# Side-chain changes in a nanobody directed at a plasmid stabilization protein

A tyrosine projected from a helix at the binding site on the target, a plasmid stabilization system protein from Candidatus Gottesmanbacteria. It offered both an aromatic face for packing and a hydroxyl for hydrogen bonding. The binder was a 125-residue nanobody (VHH).

Target sequence: MFRIVLRNNAKKFLQKLSRDQYLRFSTALHKLSVDPTGGDVKKLRGDLPGAYRLRVGKWRVLFIRKDDERCIDIITIEKRGDIY

Starting nanobody sequence: DVQLVESGGGLVNPGGSLRLSCAASGRTFSVSPYGWFRQAPGKEREFVVAIDFVDRTKDAVSLEGRFTISRDNAKNTVYLQINSLRPEDTAVYYCASRLPFSVGPLDRPENYPYWGQGTLVTVSS

Co-folded model of the target and the binder:
Amino acid sequence: MFRIVLRNNAKKFLQKLSRDQYLRFSTALHKLSVDPTGGDVKKLRGDLPGAYRLRVGKWRVLFIRKDDERCIDIITIEKRGDIY
Amino acid sequence: DVQLVESGGGLVNPGGSLRLSCAASGRTFSVSPYGWFRQAPGKEREFVVAIDFVDRTKDAVSLEGRFTISRDNAKNTVYLQINSLRPEDTAVYYCASRLPFSVGPLDRPENYPYWGQGTLVTVSS
Repeated sequence: MFRIVLRNNAKKFLQKLSRDQYLRFSTALHKLSVDPTGGDVKKLRGDLPGAYRLRVGKWRVLFIRKDDERCIDIITIEKRGDIY
Repeated sequence: DVQLVESGGGLVNPGGSLRLSCAASGRTFSVSPYGWFRQAPGKEREFVVAIDFVDRTKDAVSLEGRFTISRDNAKNTVYLQINSLRPEDTAVYYCASRLPFSVGPLDRPENYPYWGQGTLVTVSS
């Protein structure tokens, strides 16, 4: 199981969620810690090594995967675009 | 497979302060909820204070904010700060842990599968 570290922006986002969304994200993060390639995960393009996003509904969880430390560093959670 | 070891209990005077520690094992410390419970002689175990995996806290209203939970992810340690100690605070204090990423009411002991052995706090009368 990968160790999860929540950076402050991600933690603040999770603190403000409704009960249903909090459960949804907690389930998604748990699955990510067990299998960081499972779920709706894509590697981010560019020069930033080990950067990925996990899609949860209309949100994306941005994280760095550090395989040598077996660690997932959750940087932030953001809404995908300005969709209405 | 979480192991919890409380320490820091002892005899204190009324009005004093005490900090209890709970050393936790495993790789899930930073994303596990923790709670402090206590059991006075002849009484049911009661909720004191808890912290969820995103650091939101809940405390027992009857304790008037005298009990504060915190954690140090670098040391895998949860703390209970007890201020303005009263003789009715005399109890065995237990650290408890929930499964990583678990949600639901923080104040229910049935939601905590892992428990320490307890540390005795005695407030002199």

Residues were numbered sequentially along each chain, not by an antibody scheme. All structures and changes in binding came from computation, and none was measured in the laboratory.

In the starting model, the binder's CDR2 lay against the helical face bearing that tyrosine, Y22. CDR3 reached from Y22 to the target's amino terminus, and CDR1 met the strand around target I4. Each step made one change to the current lead, the best design up to that point, and was compared with it.

## CDR3 and CDR2 on the helical face

With the starting design as the baseline, V103G in CDR3 sharply lowered predicted affinity. The valine had packed against target Y22 and L23, whereas the glycine variant could not be placed on the target with confidence. Glycine probably both removed a hydrophobic contact and loosened the loop. Valine was retained.

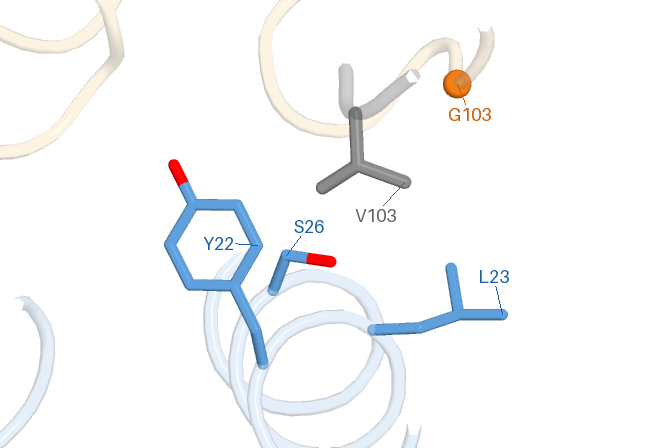
V103G, with the variant laid onto the earlier design's pose, is shown near target Y22, L23 and S26 (old side chain gray, new orange, target residues blue). The close-ups each come from a single predicted structure, whose polar contacts are dashed; the discussion ignores those that don't recur across predictions.

In step 2, D55N in CDR2 was predicted to be a setback. The aspartate had packed against target K11 and formed a salt bridge with it, and the variant had no dependable binding geometry. Because asparagine is nearly the same shape but neutral, the lost charge was the likely cause.

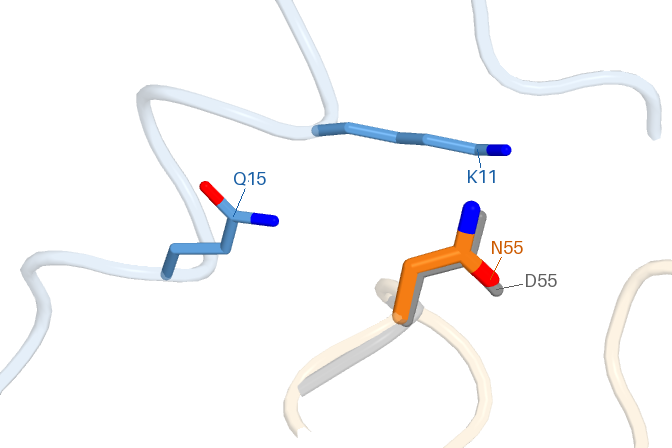
D55N is shown with target K11 and Q15.

The D52L variant, also in CDR2, bound the target far worse in the model. Binder D52 had been hydrogen-bonded to target Y22, an interaction that a leucine side chain cannot make. The variant's position was uncertain, so the importance of that bond could only be inferred.

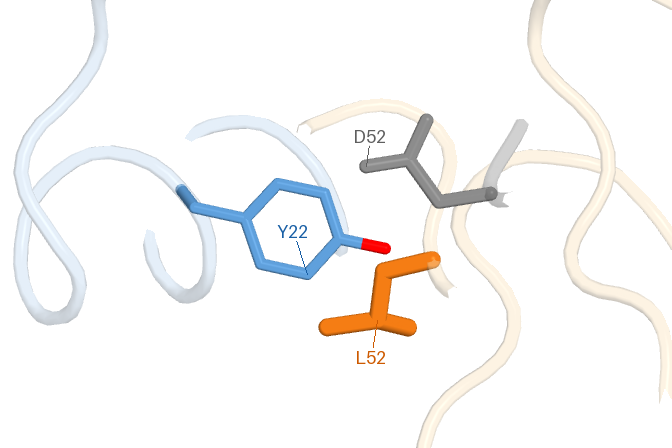
D52L is shown with target Y22.

Taken alone, V54I was expected to bind less tightly than the current lead. This CDR2 valine had nestled among target L14, Q15 and Y22, with its backbone hydrogen-bonded to Q15. No reliable complex emerged with isoleucine, suggesting that the spot had little room for even one more carbon.

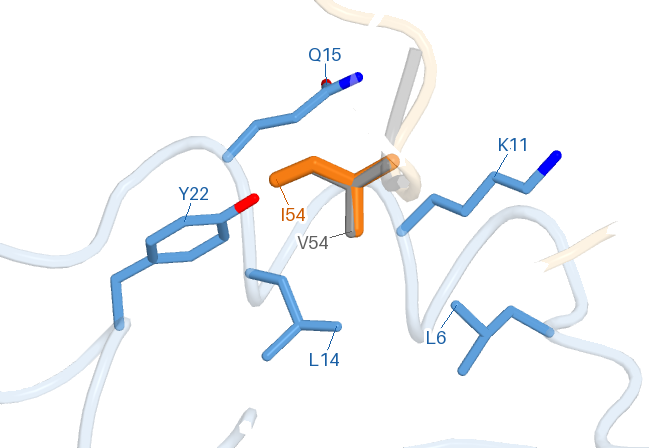
V54I is shown with target L6, K11, L14, Q15 and Y22.

Once D55M was introduced, the predicted interaction weakened greatly. Methionine could in principle lie along the hydrocarbon stem of target K11, but it could not replace the salt bridge, and the model settled on no clear arrangement. The starting design remained the lead.

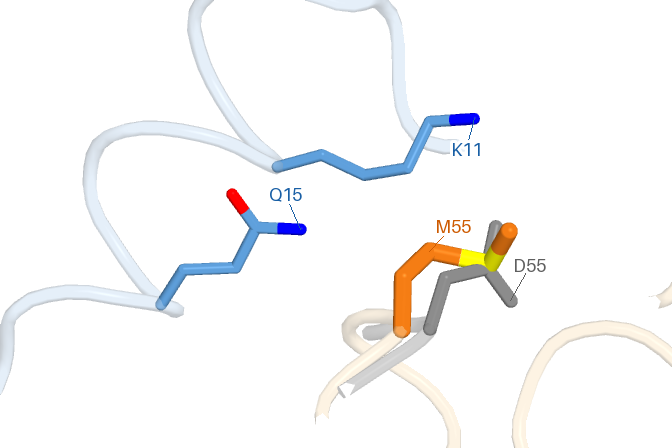
D55M is shown with target K11 and Q15.

## CDR1 and CDR2 around the helices and strand

Step 6 introduced Y34F in CDR1, and the binder's computed hold was about as tight as before. Neither ring was in steady contact with the target, consistent with a hydroxyl that contributed little to binding. The change was not carried forward.

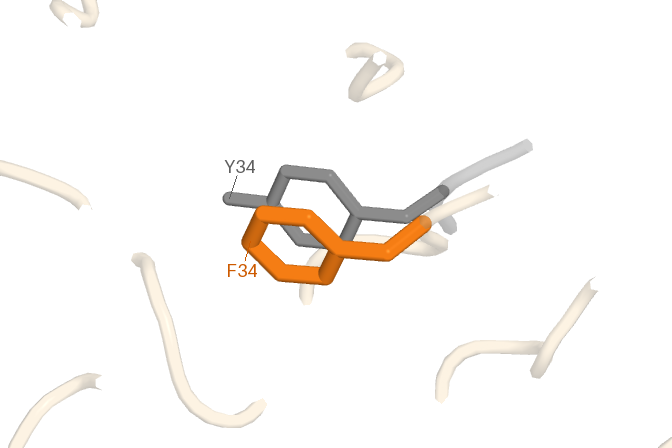
Y34F is shown with no target residue close enough to be drawn.

Relative to the current lead, D55Q greatly reduced predicted affinity. The aspartate's pairing with target K11 again gave way to an ill-defined complex. All the replacements tried here lacked the negative charge, and the longer ones, methionine and glutamine, fared worse than asparagine. Both charge and short reach therefore seemed to matter.

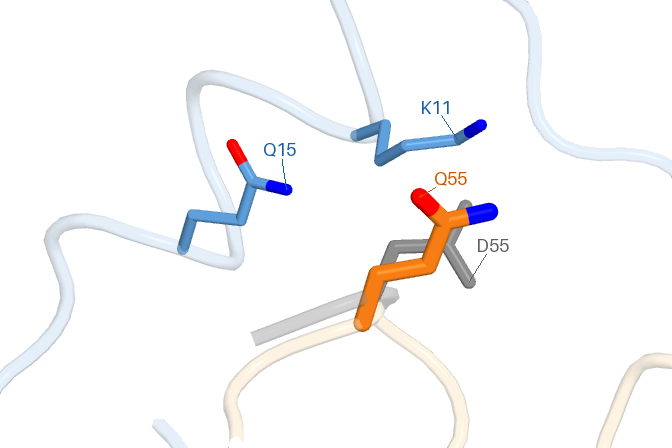
D55Q is shown with target K11 and Q15.

F53W in CDR2 was a likely improvement in the model. Phenylalanine had rested on target L6, Y22 and S26. Tryptophan kept those contacts, extended to L14 and L29, and added a hydrogen bond to Y22. The larger ring apparently filled this mostly hydrophobic pocket more completely, while its NH supplied a donor that phenylalanine lacks. The variant became the lead.

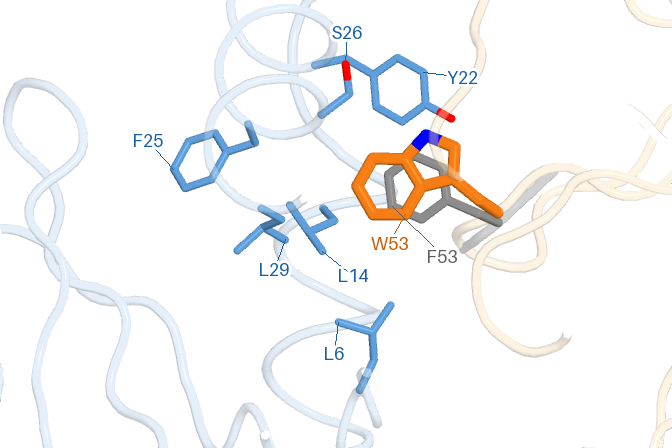
F53W is shown with target L6, L14, Y22, F25, S26 and L29.

The S30R variant in CDR1 was predicted to bind about as well as the current lead. Serine had hydrogen-bonded to the backbone of target I4. Arginine gave up that bond, leaned on target V5 and brought its positive charge near target R3, while binder W53 gained a hydrogen bond to target S26. Gains and losses may have cancelled, and serine stayed.

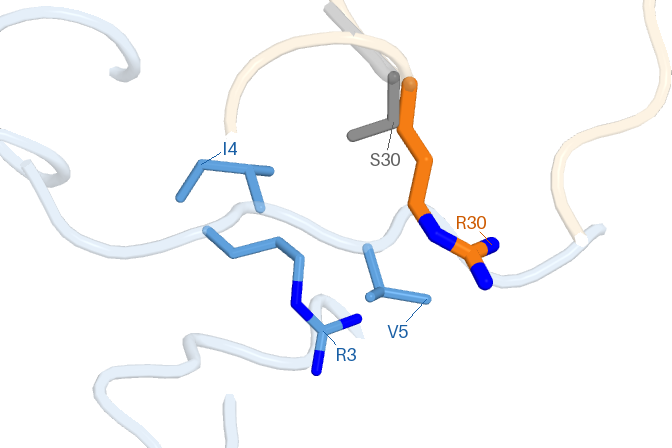
S30R is shown with target R3, I4 and V5.

On its own, Y34M was expected to bind more tightly than the current lead. Methionine, like tyrosine, made no lasting contact with the target, but binder W53 now also packed against target F25. A flexible side chain at position 34 may have let the neighboring loops settle differently, although direct contacts did not explain the gain. M34 was carried forward.

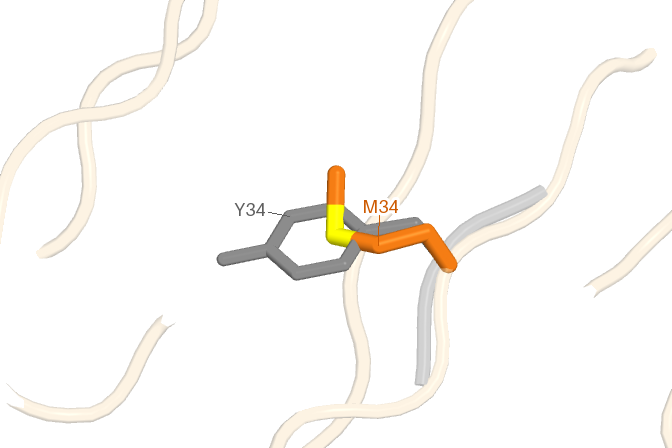
Y34M is shown with no target residue near enough to appear.

With S30N in place, the modelled interaction strengthened. Asparagine made a hydrogen bond to the backbone of target I4, just as serine had. Its amide may have met the strand with better reach or geometry, but the contacts themselves did not distinguish the two. N30 joined W53 and M34 in the lead.

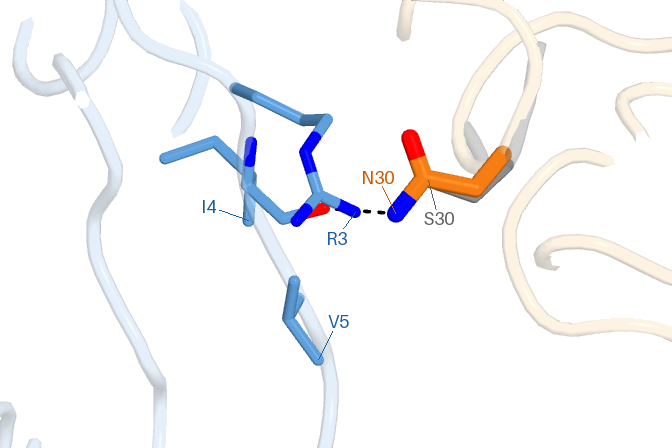
S30N is shown with target R3, I4 and V5.

Step 12 made the change R56N in CDR2, leaving the predicted hold neither clearly tighter nor looser. Arginine had lain against target Q15 and Y22. Asparagine lost Y22 but stayed on Q15 and hydrogen-bonded to its backbone, apparently an even exchange. The lead kept arginine.

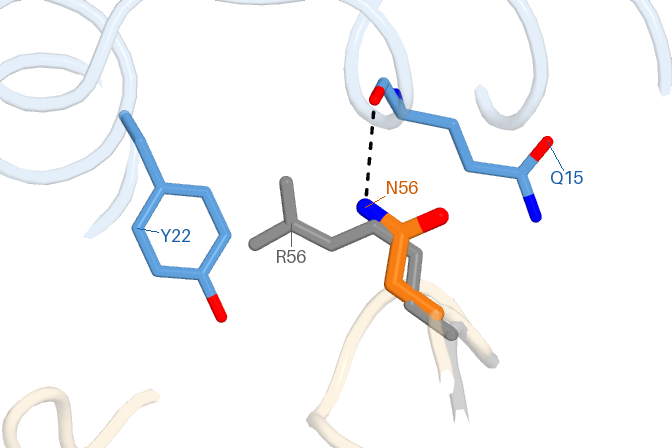
R56N is shown with target Q15 and Y22.

## The target's amino terminus and the tyrosine pocket

Against the current lead, P100R in CDR3 lowered computed affinity by a wide margin. Arginine preserved the proline's packing on target M1 and added a hydrogen bond to the backbone of target F2, while binder V31 and F101 gained packing on target L6 and S26, respectively. However, binder R27 lost its hydrogen bonds to the backbone of target E69 and R70, and binder T28 left M1. Replacing the compact, rigid proline probably disturbed CDR1 at a cost that outweighed the new contacts.

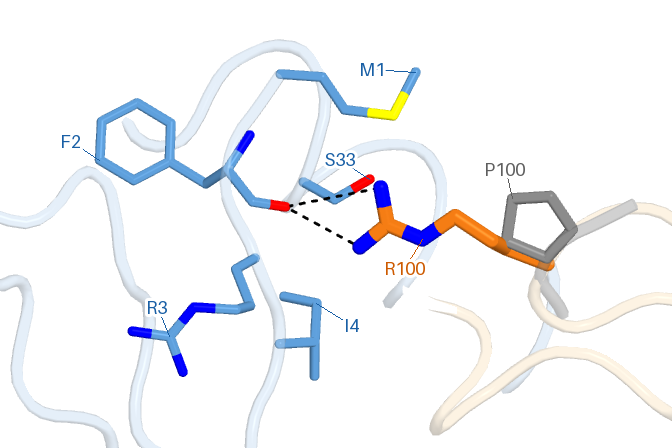
P100R is shown with target M1, F2, R3, I4 and S33.

The reversion W53F was a predicted setback. Phenylalanine retained target L6, Y22 and S26 but gave up L14, L29 and the hydrogen bond to Y22. The backbone of binder F101 also lost a hydrogen bond to target S26. Tryptophan was thus still preferred in the presence of N30 and M34, and it was kept.

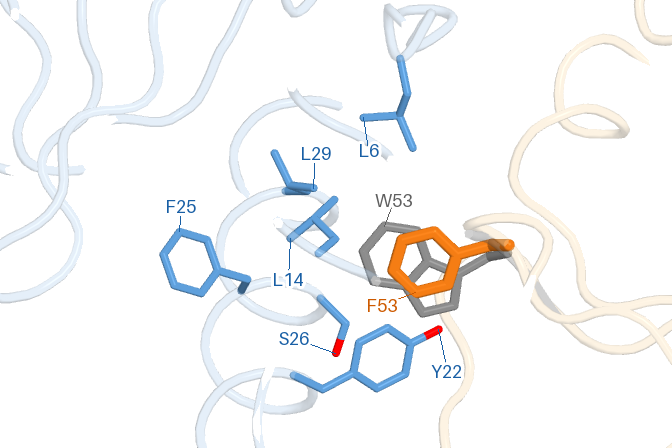
W53F is shown with target L6, L14, Y22, F25, S26 and L29.

The R27S variant in CDR1 bound worse in the model. Arginine had hydrogen-bonded to the backbone of target E69 and R70, despite lying near the like charge of R70. Serine only grazed target M1 and R3. It was presumably too short to reach those backbone groups, and relief from repulsion did not compensate.

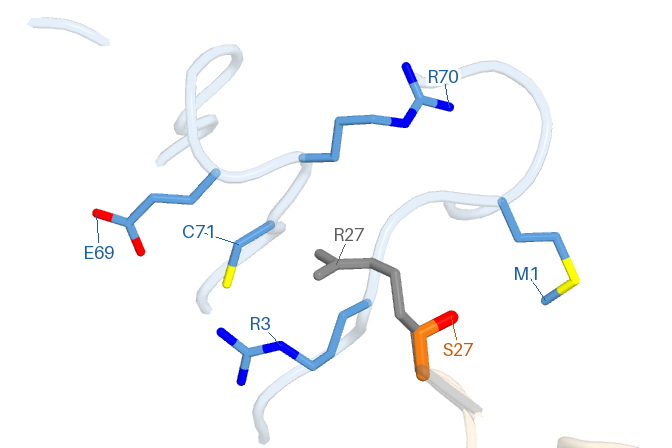
R27S is shown with target M1, R3, E69, R70 and C71.

Considered alone, D52Y was expected to bind far less tightly than the current lead. The aspartate's hydrogen bond to target Y22 was replaced by no trustworthy arrangement at all. Tyrosine can hydrogen-bond, but it is bulky and neutral. Together with D52L, this suggested a need for a small, charged acceptor beside Y22.

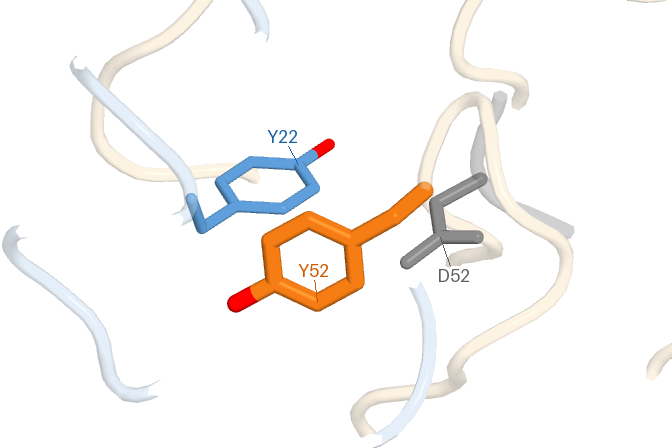
D52Y is shown with target Y22.

When R27I was introduced, the computed interaction weakened severely. Isoleucine could not reproduce the bonds to the backbone of target E69 and R70, and it had no persistent target contact. Binder T28 also shifted from target M1 to R3. As with serine, the lack of a long hydrogen-bond donor was the probable cause.

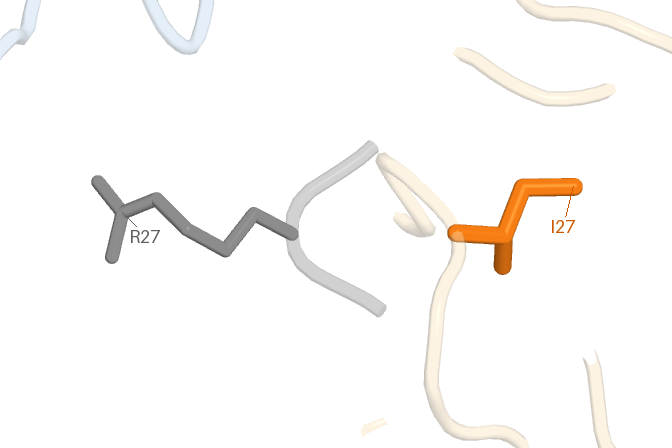
R27I is shown with the old binder laid onto the new pose and no target residue close enough to be drawn.

Step 18 introduced N30L, and the predicted hold became much looser. Leucine lost the hydrogen bond to the backbone of target I4 and merely brushed target R3, I4 and V5. Binder F101 traded its backbone hydrogen bond to target S26 for packing. Since arginine had also lacked the I4 bond without a clear penalty, leucine's additional drawback may have been placing a purely nonpolar group against a polar strand edge.

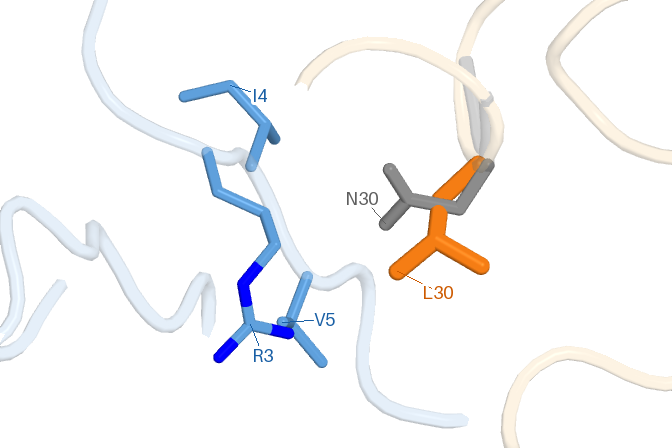
N30L is shown with target R3, I4 and V5.

With the current lead as the baseline, R98Q in CDR3 raised predicted affinity. Neither residue touched the target steadily, but the backbone of binder V103 gained a hydrogen bond to target R19. The effect was presumably indirect, arising from an adjusted loop or from less positive charge near a site rich in basic residues. The change was kept.

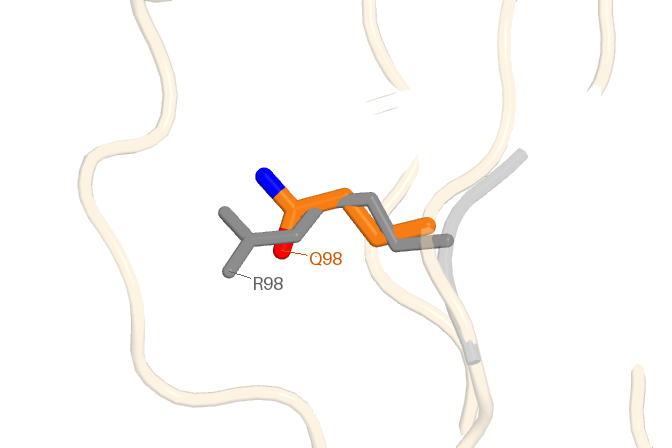
R98Q is shown with no target residue within drawing range.

## The assembled interface

The best design overall combined S30N, Y34M, F53W and R98Q. It was predicted to bind far better than the starting nanobody, and its interface was modelled with confidence.

Final nanobody sequence: DVQLVESGGGLVNPGGSLRLSCAASGRTFNVSPMGWFRQAPGKEREFVVAIDWVDRTKDAVSLEGRFTISRDNAKNTVYLQINSLRPEDTAVYYCASQLPFSVGPLDRPENYPYWGQGTLVTVSS

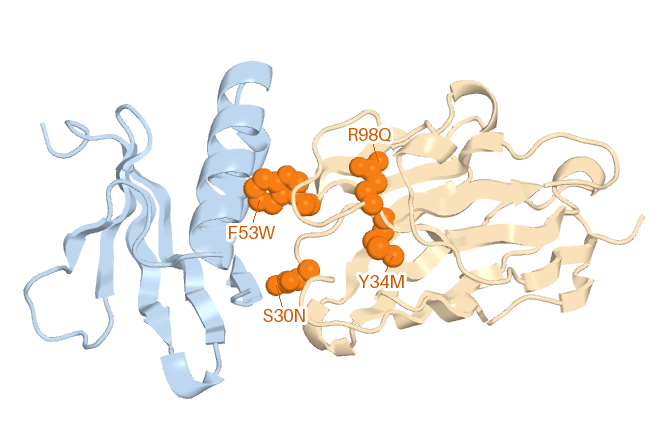
The whole final complex is shown with the target pale blue, the binder pale orange and side chains that differ from the start as orange spheres.

## What the target wants from a binder

The predictions favored a close fit around target Y22. This meant tryptophan at binder position 53 to fill the leucine-lined pocket and hydrogen-bond to Y22, aspartate at 52 as another partner for the tyrosine, and valines at 54 and 103 for compact packing. Aspartate was also preferred at 55, opposite target K11, whereas 56 accepted arginine or asparagine. Binder F101 packed against target M1, I4, L29 and H30 but was never varied.

Toward the target's strands, the models favored polar side chains able to reach its backbone: asparagine at binder position 30 for I4, and arginine at 27 for E69 and R70. Proline at 100 appeared to preserve that arrangement. Away from direct contact, methionine at 34 and glutamine at 98 improved predicted binding.

The predictions argued against neutralizing binder D52 or D55, enlarging V54, shrinking W53 or V103, shortening R27, placing arginine at 100, or putting aliphatic side chains at 27 or 30. New contacts did not guarantee a gain when established hydrogen bonds were lost elsewhere.